# Tuning a nanobody against a Bacillota single-stranded DNA-binding protein

The surface this nanobody covers is a short helix and its neighbouring loops and strands on a single-stranded DNA-binding protein from Bacillota. It mixes acidic, basic and hydrophobic side chains.

Target sequence: MLNKFMVAGRLTADPEIQTKGESRLCKFTIACDRPKRKGEENPETDFFTCTAWNRNADVIVDWFGKGDMVTLVGAVHINRYEKDGQKRSSTEVKVEEIHFNGGKKRENTATTANSYENPYAGTEDDPLF

Starting nanobody: QVQLQESGGGLVQAGGSLRLSCTASGRTFSSYAMGWFRQAPGKEREFVATVGRSGYTTDYADSVKGRFTISRDNAKNTVYLQMNSLKPEDTAVYYCAAKSYGLIIRPEEADYWGQGTQVTVSS

In silico complex, binder last:
């Protein structure tokens, strides 16, 4: 079945890599601004949790840090699980392709406030209900 | 702030090998992608090789693929360039470069530079 997702956005934090057996995993979040509505100073921002495995994890952790632009092609995976007796789900983008299509914003604009923080860090996933 | 110092340059006959080293001073070497550039007299500084912050990924100029190998040892704050099958066209000053993120393919992308080391390949 077709499951493709394409997004460009900026990393919300410096990525870290984990070793899981013989595999490597990098879990990271990108911020993607929606188009500004007329009269708005700041756009709404969508946050996408991404997972990259092995070679893709290596590329993310080696070349991208907080504020860096990345373009991804991947698949949307919805993981179902149970926590504290409640059925939960999490949505993630499984990275398939990584493209280098942008400049670093945080260091090039020292007077510009960085507004890309993940407001959902440390929150539970959505309930299935 | 990082300071970079190259070493290992010299004179070598065509077909020979050299290994360049670049040692960084500073506490955050592992936070930088590293690269090598070179500049021949009268020419612009050109990309040679780059390696990511943890050493997982590399990239090379087409002119050196298969002959040069970049590597790093974060415990020693050092990046290396192993140069094999050297040609007279490889004669240049070789510069070490560092960047906090992203590929270092163009000179304007580097945040820090070393002072350079001369490599001369005789016919």
């Amino acid at each position: 079945m077709l499951n493709k997702f394409m997004v460009a956005g900026r990393l919300t934090a410096d990525p870290e890599i984990q070793t899981k057996g013989e595999s490597r995993l990098c879990k990271f979040t990108i911020a993607c601004d929606r188009p500004k509505r007329k009269g708005e100073e700041n756009p709404e921002t969508d946050f996408f949790t991404c997972t990259a495995w092995n070679r893709n994890a290596d590329v993310i952790v080696d070349w991208f840090g907080k504020g860096d632009m990345v373009t991804l092609v991947g698949a949307v995976h919805i993981n179902r699980y149970e926590k504290d007796g409640q059925k939960r789900s999490s949505t993630e983008v499984k990275v398939e392709e990584i493209h280098f299509n942008g400049g670093k914003k945080r260091e090039n604009t020292a007077t510009t406030a960085n507004s890309y923080e993940n407001p959902y860090a440390g929150t539970e996933d959505d309930p299935l209900f | 702030q990082v300071q970079l110092q190259e070493s290992g340059g010299g004179l070598v006959q065509a077909g020979g090998s050299l290994r360049l080293s670049c040692t960084a001073s500073g506490r955050t070497f592992s936070s930088y992608a590293m690269g090598w550039f070179r500049q021949a007299p009268g020419k612009e500084r050109e990309f040679v090789a780059t390696v990511g912050r943890s050493g997982y990924t590399t990239d090379y100029a087409d002119s050196v693929k298969g002959r040069f190998t970049i590597s790093r040892d974060n415990a020693k704050n050092t990046v290396y360039l192993q140069m094999n099958s050297l040609k007279p066209e490889d004669t240049a000053v070789y510069y070490c470069a560092a960047k906090s993120y992203g590929l270092i393919i163009r000179p304007e992308e580097a945040d820090y530079w070393g002072q350079g080391t001369q490599v001369t390949v005789s016919s």

All structures and binding changes here are computed predictions, with no measurement to confirm them. Numbering is sequential along each chain, and residues belong to the binder unless marked as the target's. Each step modifies the running best, initially the starting nanobody.

## 1. G52H and S54K

In CDR2, G52 grazes target D62 and W63, while the S54 backbone hydrogen-bonds to that aspartate. The predicted verdict on this variant is strongly detrimental. No reliable binding pose emerges. Histidine may be too large for the glycine's place, though either substitution could be responsible.

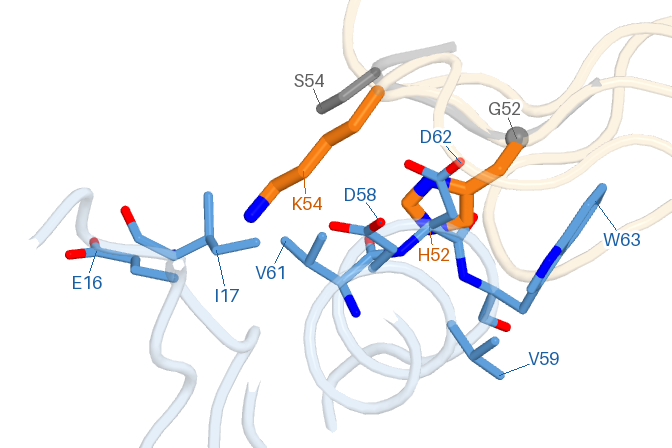
G52H and S54K overlaid on the earlier pose near target D62 and W63, with old side chains gray, new ones orange and target residues blue. These views use one predicted model apiece and draw its polar contacts as dashes; a bond that most other predictions lack is treated as absent in the text.

## 2. R53K and T57K

R53 in CDR2 hydrogen-bonds to the backbone of target V61, D62 and F64. T57 rests against target D58, V59 and W63 and hydrogen-bonds to target D62 and W63. The binder bearing both lysines is predicted to stick far worse than the running best. It finds no convincing placement, perhaps because lysine reproduces neither arginine's hydrogen-bonding geometry nor threonine's compact branch.

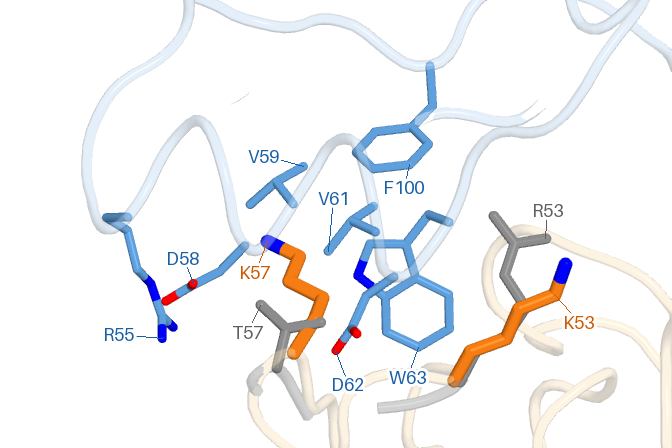
R53K and T57K overlaid on the earlier pose near target V59, D62 and W63.

## 3. S54K and L103R

S54 bonds to target D62 through its backbone, and L103 in CDR3 lies against target W63 and F100. With these substitutions, predicted affinity rises, making this the running best.

K54 keeps the backbone bond and adds contact with target V61. R103 retains both aromatic partners, possibly adding cation–π attraction. Y101 reaches target K105, although T57 loses some contacts. Since S54K is tolerated here, G52H looks like the problem in step 1.

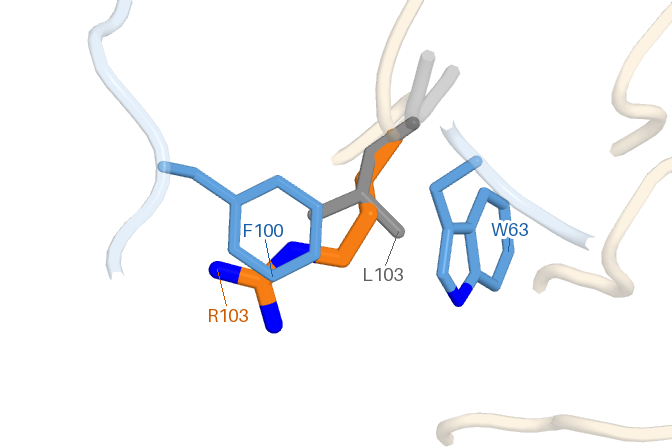
L103R beside target W63 and F100.

## 4. Y56N and R103F

Y56 in CDR2 spans target I17, D58, V61 and D62, while R103 meets target W63 and F100. The computed verdict is detrimental. N56 gains a hydrogen bond to target D62 but gives up target I17 and V61, and F103 still touches both aromatics. The missing tyrosine ring, the lost positive charge, or both may be to blame.

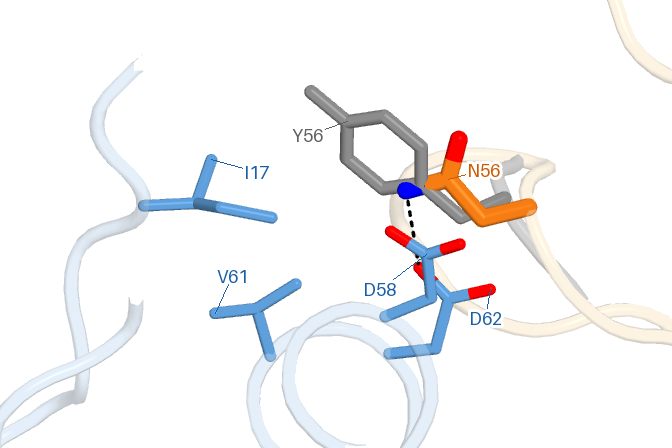
Y56N among target I17, D58, V61 and D62.

## 5. G52D and S100A

G52 sits just within reach of target D62 and W63, and S100 in CDR3 has no persistent partner. This binder is expected to stick far worse than the running best. No dependable pose is found. Aspartate would put both bulk and negative charge beside target D62, making it the likelier cause.

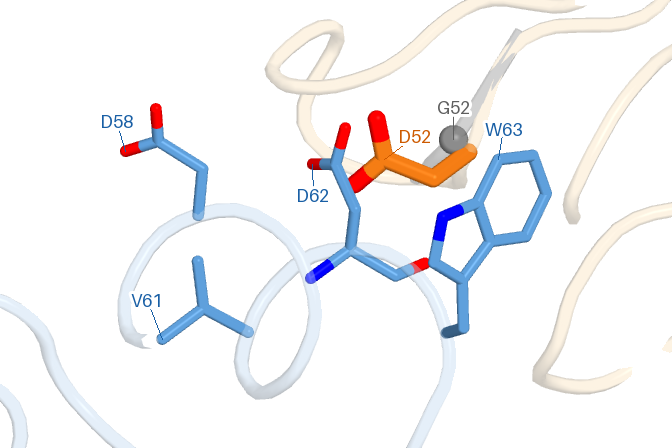
G52D overlaid on the earlier pose near target D58, D62 and W63.

## 6. G52S and R53I

G52 skims the target helix, while R53 hydrogen-bonds to the backbone of target D62 and F64. With this pair, modelled affinity falls sharply. Again the placement is uncertain. Even serine may crowd position 52, but isoleucine's inability to form side-chain hydrogen bonds could equally explain it.

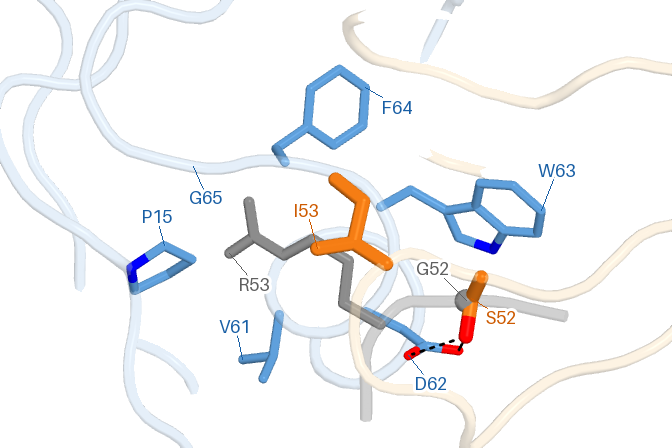
G52S and R53I near target D62, W63 and F64.

## 7. S100Y and G102T

S100 has no lasting contact, whereas binder G102 in CDR3 shares a backbone-to-backbone hydrogen bond with target W63. The prediction comes out detrimental. Y100 reaches target R106, but T102 loses the bond, and T50 no longer presses against target W63. A branched residue may distort the loop around this tryptophan.

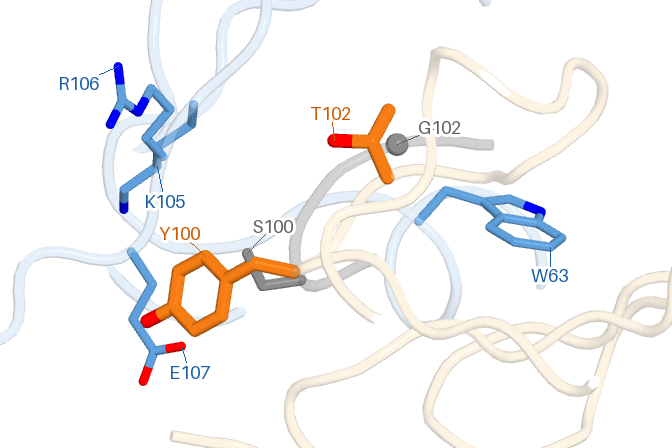
S100Y and G102T with target W63, K105 and R106.

## 8. A33P and K99A

A33 in CDR1 touches target W63, and K99 in CDR3 makes no consistent target contact. The binder bearing both substitutions is predicted to stick better than the running best, and replaces it.

P33 keeps the tryptophan contact, and A99 stays off the interface. R53 shifts its side-chain hydrogen bonding from the backbone of target F64 to that of target D62 and W63, while binder G102 loses its backbone bond. The contacts don't clearly explain the gain, though proline might stiffen CDR1.

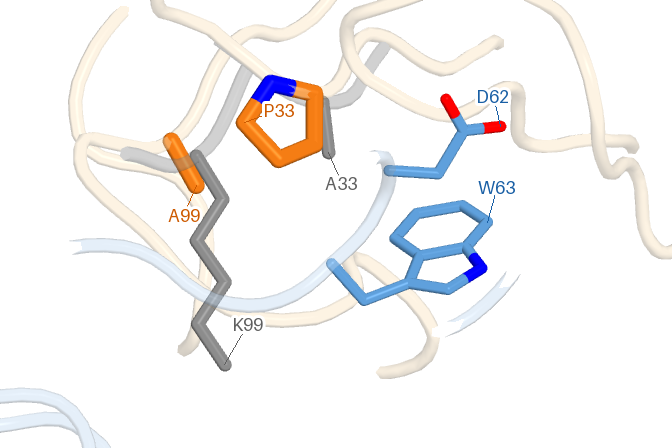
A33P and K99A with target D62 and W63.

## 9. G55R and R103K

The backbone of G55 in CDR2 bonds to target D62, and R103 leans on target W63 and F100. With these substitutions, computed affinity drops steeply. The binder's new R55 preserves the bond, but K103 loses target F100. Lysine may bridge the rings less well than arginine, and the CDR2 turn may need glycine's flexibility.

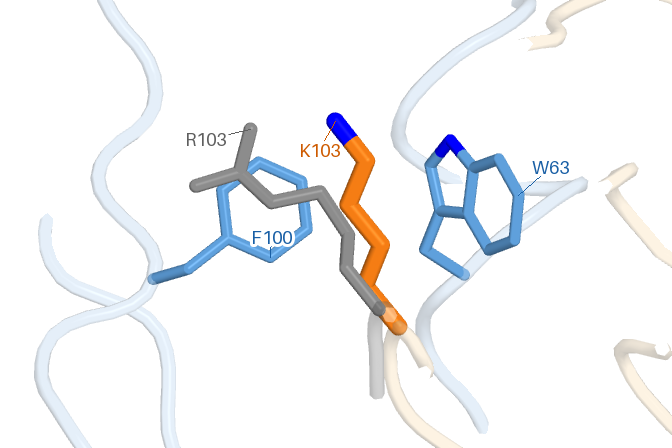
R103K beside target W63 and F100.

## 10. G52F and R53Q

G52 lightly brushes target D62 and W63, and R53 hydrogen-bonds to both their backbones. The modelled verdict is severely detrimental. As with the other G52 replacements, no credible pose appears. That pattern suggests there is no room for a side chain, although none was tested alone.

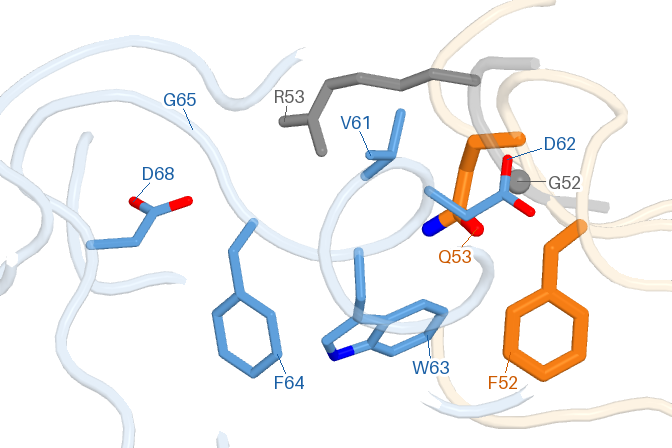
G52F and R53Q near target D62, W63 and F64.

## 11. R53Y and Y101S

R53 engages the backbone at the end of the target helix, while Y101 in CDR3 lies against target D68 and K104. This binder is predicted to hold on far more weakly than the running best. Y53 contacts target D62, W63 and F64 without arginine's side-chain hydrogen bonds, and S101 scarcely reaches the target. Both losses plausibly contribute.

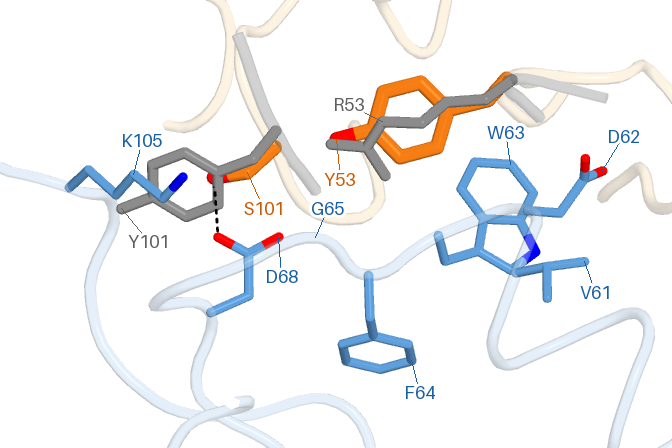
R53Y and Y101S with target D62, W63, F64 and D68.

## 12. T57S and T58S

T57 nestles against target D58, V59 and W63 and hydrogen-bonds to target D62 and W63. Its neighbour T58 has no regular partner. With two serines, expected affinity falls. S57 still bonds to target D62 but loses target D58, V59 and the hydrogen bond to the tryptophan, which S58 only grazes. The T57 methyl group probably supplies useful packing.

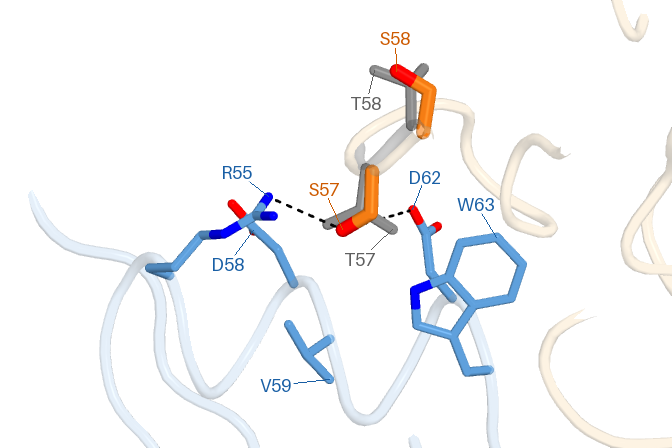
T57S and T58S near target D58, V59, D62 and W63.

## 13. S100R and G102E

S100 lacks a stable contact, and binder G102 now only skims target W63. The computed verdict on the pair is detrimental. Yet E102 touches target F100 and hydrogen-bonds to the backbone of target N101 and G102, while R100 makes only marginal contact. Loop strain or the cost of burying a charge may outweigh those additions.

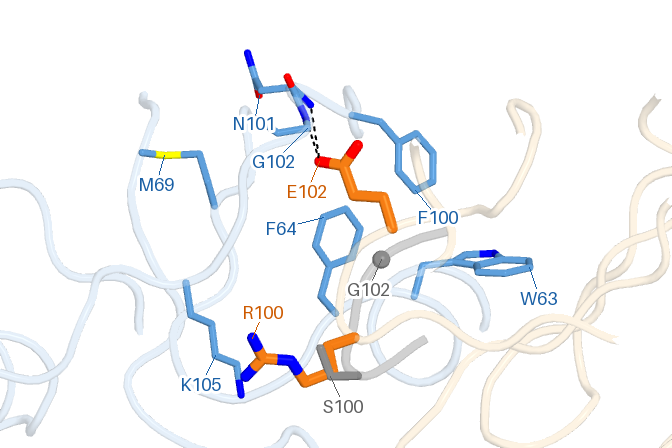
S100R and G102E near target F100, N101, G102 and K105.

## 14. G55P and D111P

G55 makes its backbone bond to target D62, and D111 in CDR3 forms a salt bridge with target K104. The double-proline binder is expected to stick far worse than the running best. Both interactions disappear, consistent with proline having neither a backbone NH to donate nor a charge.

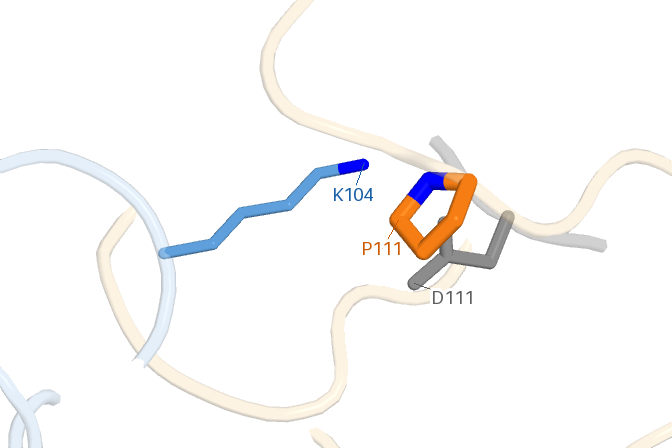
D111P beside target K104.

## 15. T50S and V51W

At the start of CDR2, T50 sits against target W63, which V51 hardly touches. With these substitutions, predicted affinity falls a long way. Neither new residue makes more than glancing contact with that tryptophan, and R53 loses its bond to the same residue's backbone. Bulky W51 may displace the loop, compounding the loss of the threonine methyl.

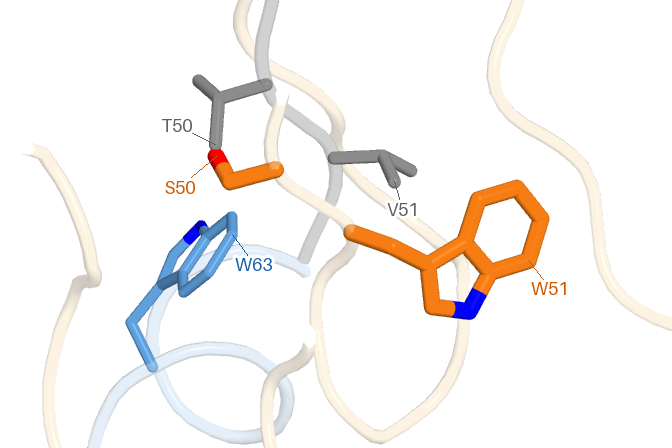
T50S and V51W beside target W63.

## 16. T57I and I104L

T57 combines packing along the target helix with hydrogen bonds to target D62 and W63. I104 in CDR3 has no sustained contact. The predicted verdict is beneficial, and both substitutions are kept.

I57 gives up the side-chain hydrogen bonds, keeps the backbone bond, and covers target R55, D58, V59 and W63. L104 remains off the interface, while Y101 gains target F64 and F100. Together with the serine and lysine variants, this suggests position 57 favors branched, nonpolar bulk, although I104L may help indirectly.

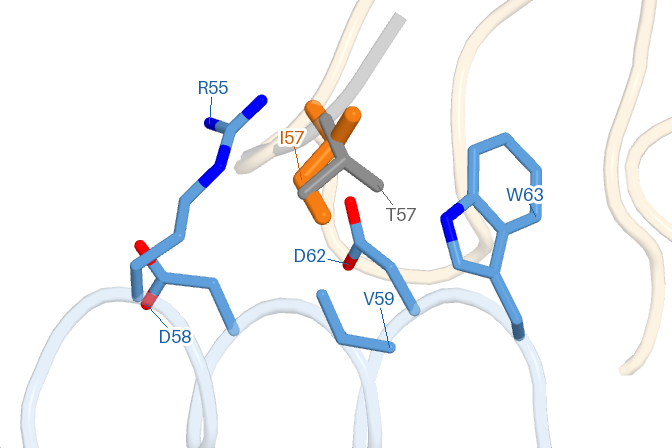
T57I against target R55, D58, V59, D62 and W63.

## What this target wants from a binder

The best design overall comes from step 16 and carries A33P, S54K, T57I, K99A, L103R and I104L. It is predicted to bind far better than the start, with a confidently modelled interface.

Final sequence: QVQLQESGGGLVQAGGSLRLSCTASGRTFSSYPMGWFRQAPGKEREFVATVGRKGYITDYADSVKGRFTISRDNAKNTVYLQMNSLKPEDTAVYYCAAASYGRLIRPEEADYWGQGTQVTVSS

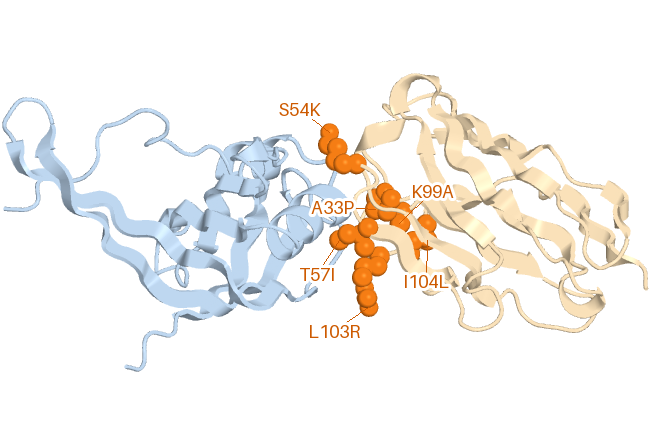
The final complex, with the target pale blue, the binder pale orange and side chains that differ from the start as orange spheres.

The predictions favor a binder built around target D62 and W63. The backbone of binder residues 53 to 57 hydrogen-bonds to the aspartate, while compact P33, branched I57 and long, cationic R103 surround the tryptophan. Arginine suits position 53, where it bonds to target backbone and forms a salt bridge with target D68. Tyrosines at 56 and 101 provide broad packing on either side, and K54 adds contact with target V61.

Because substitutions came in pairs, individual preferences remain inferences. Still, the predictions favor keeping the binder's glycines at 52, 55 and 102, along with D111. They argue against replacing R53, shrinking Y56 or Y101, adding bulk at 51, or putting lysine at 57 or 103.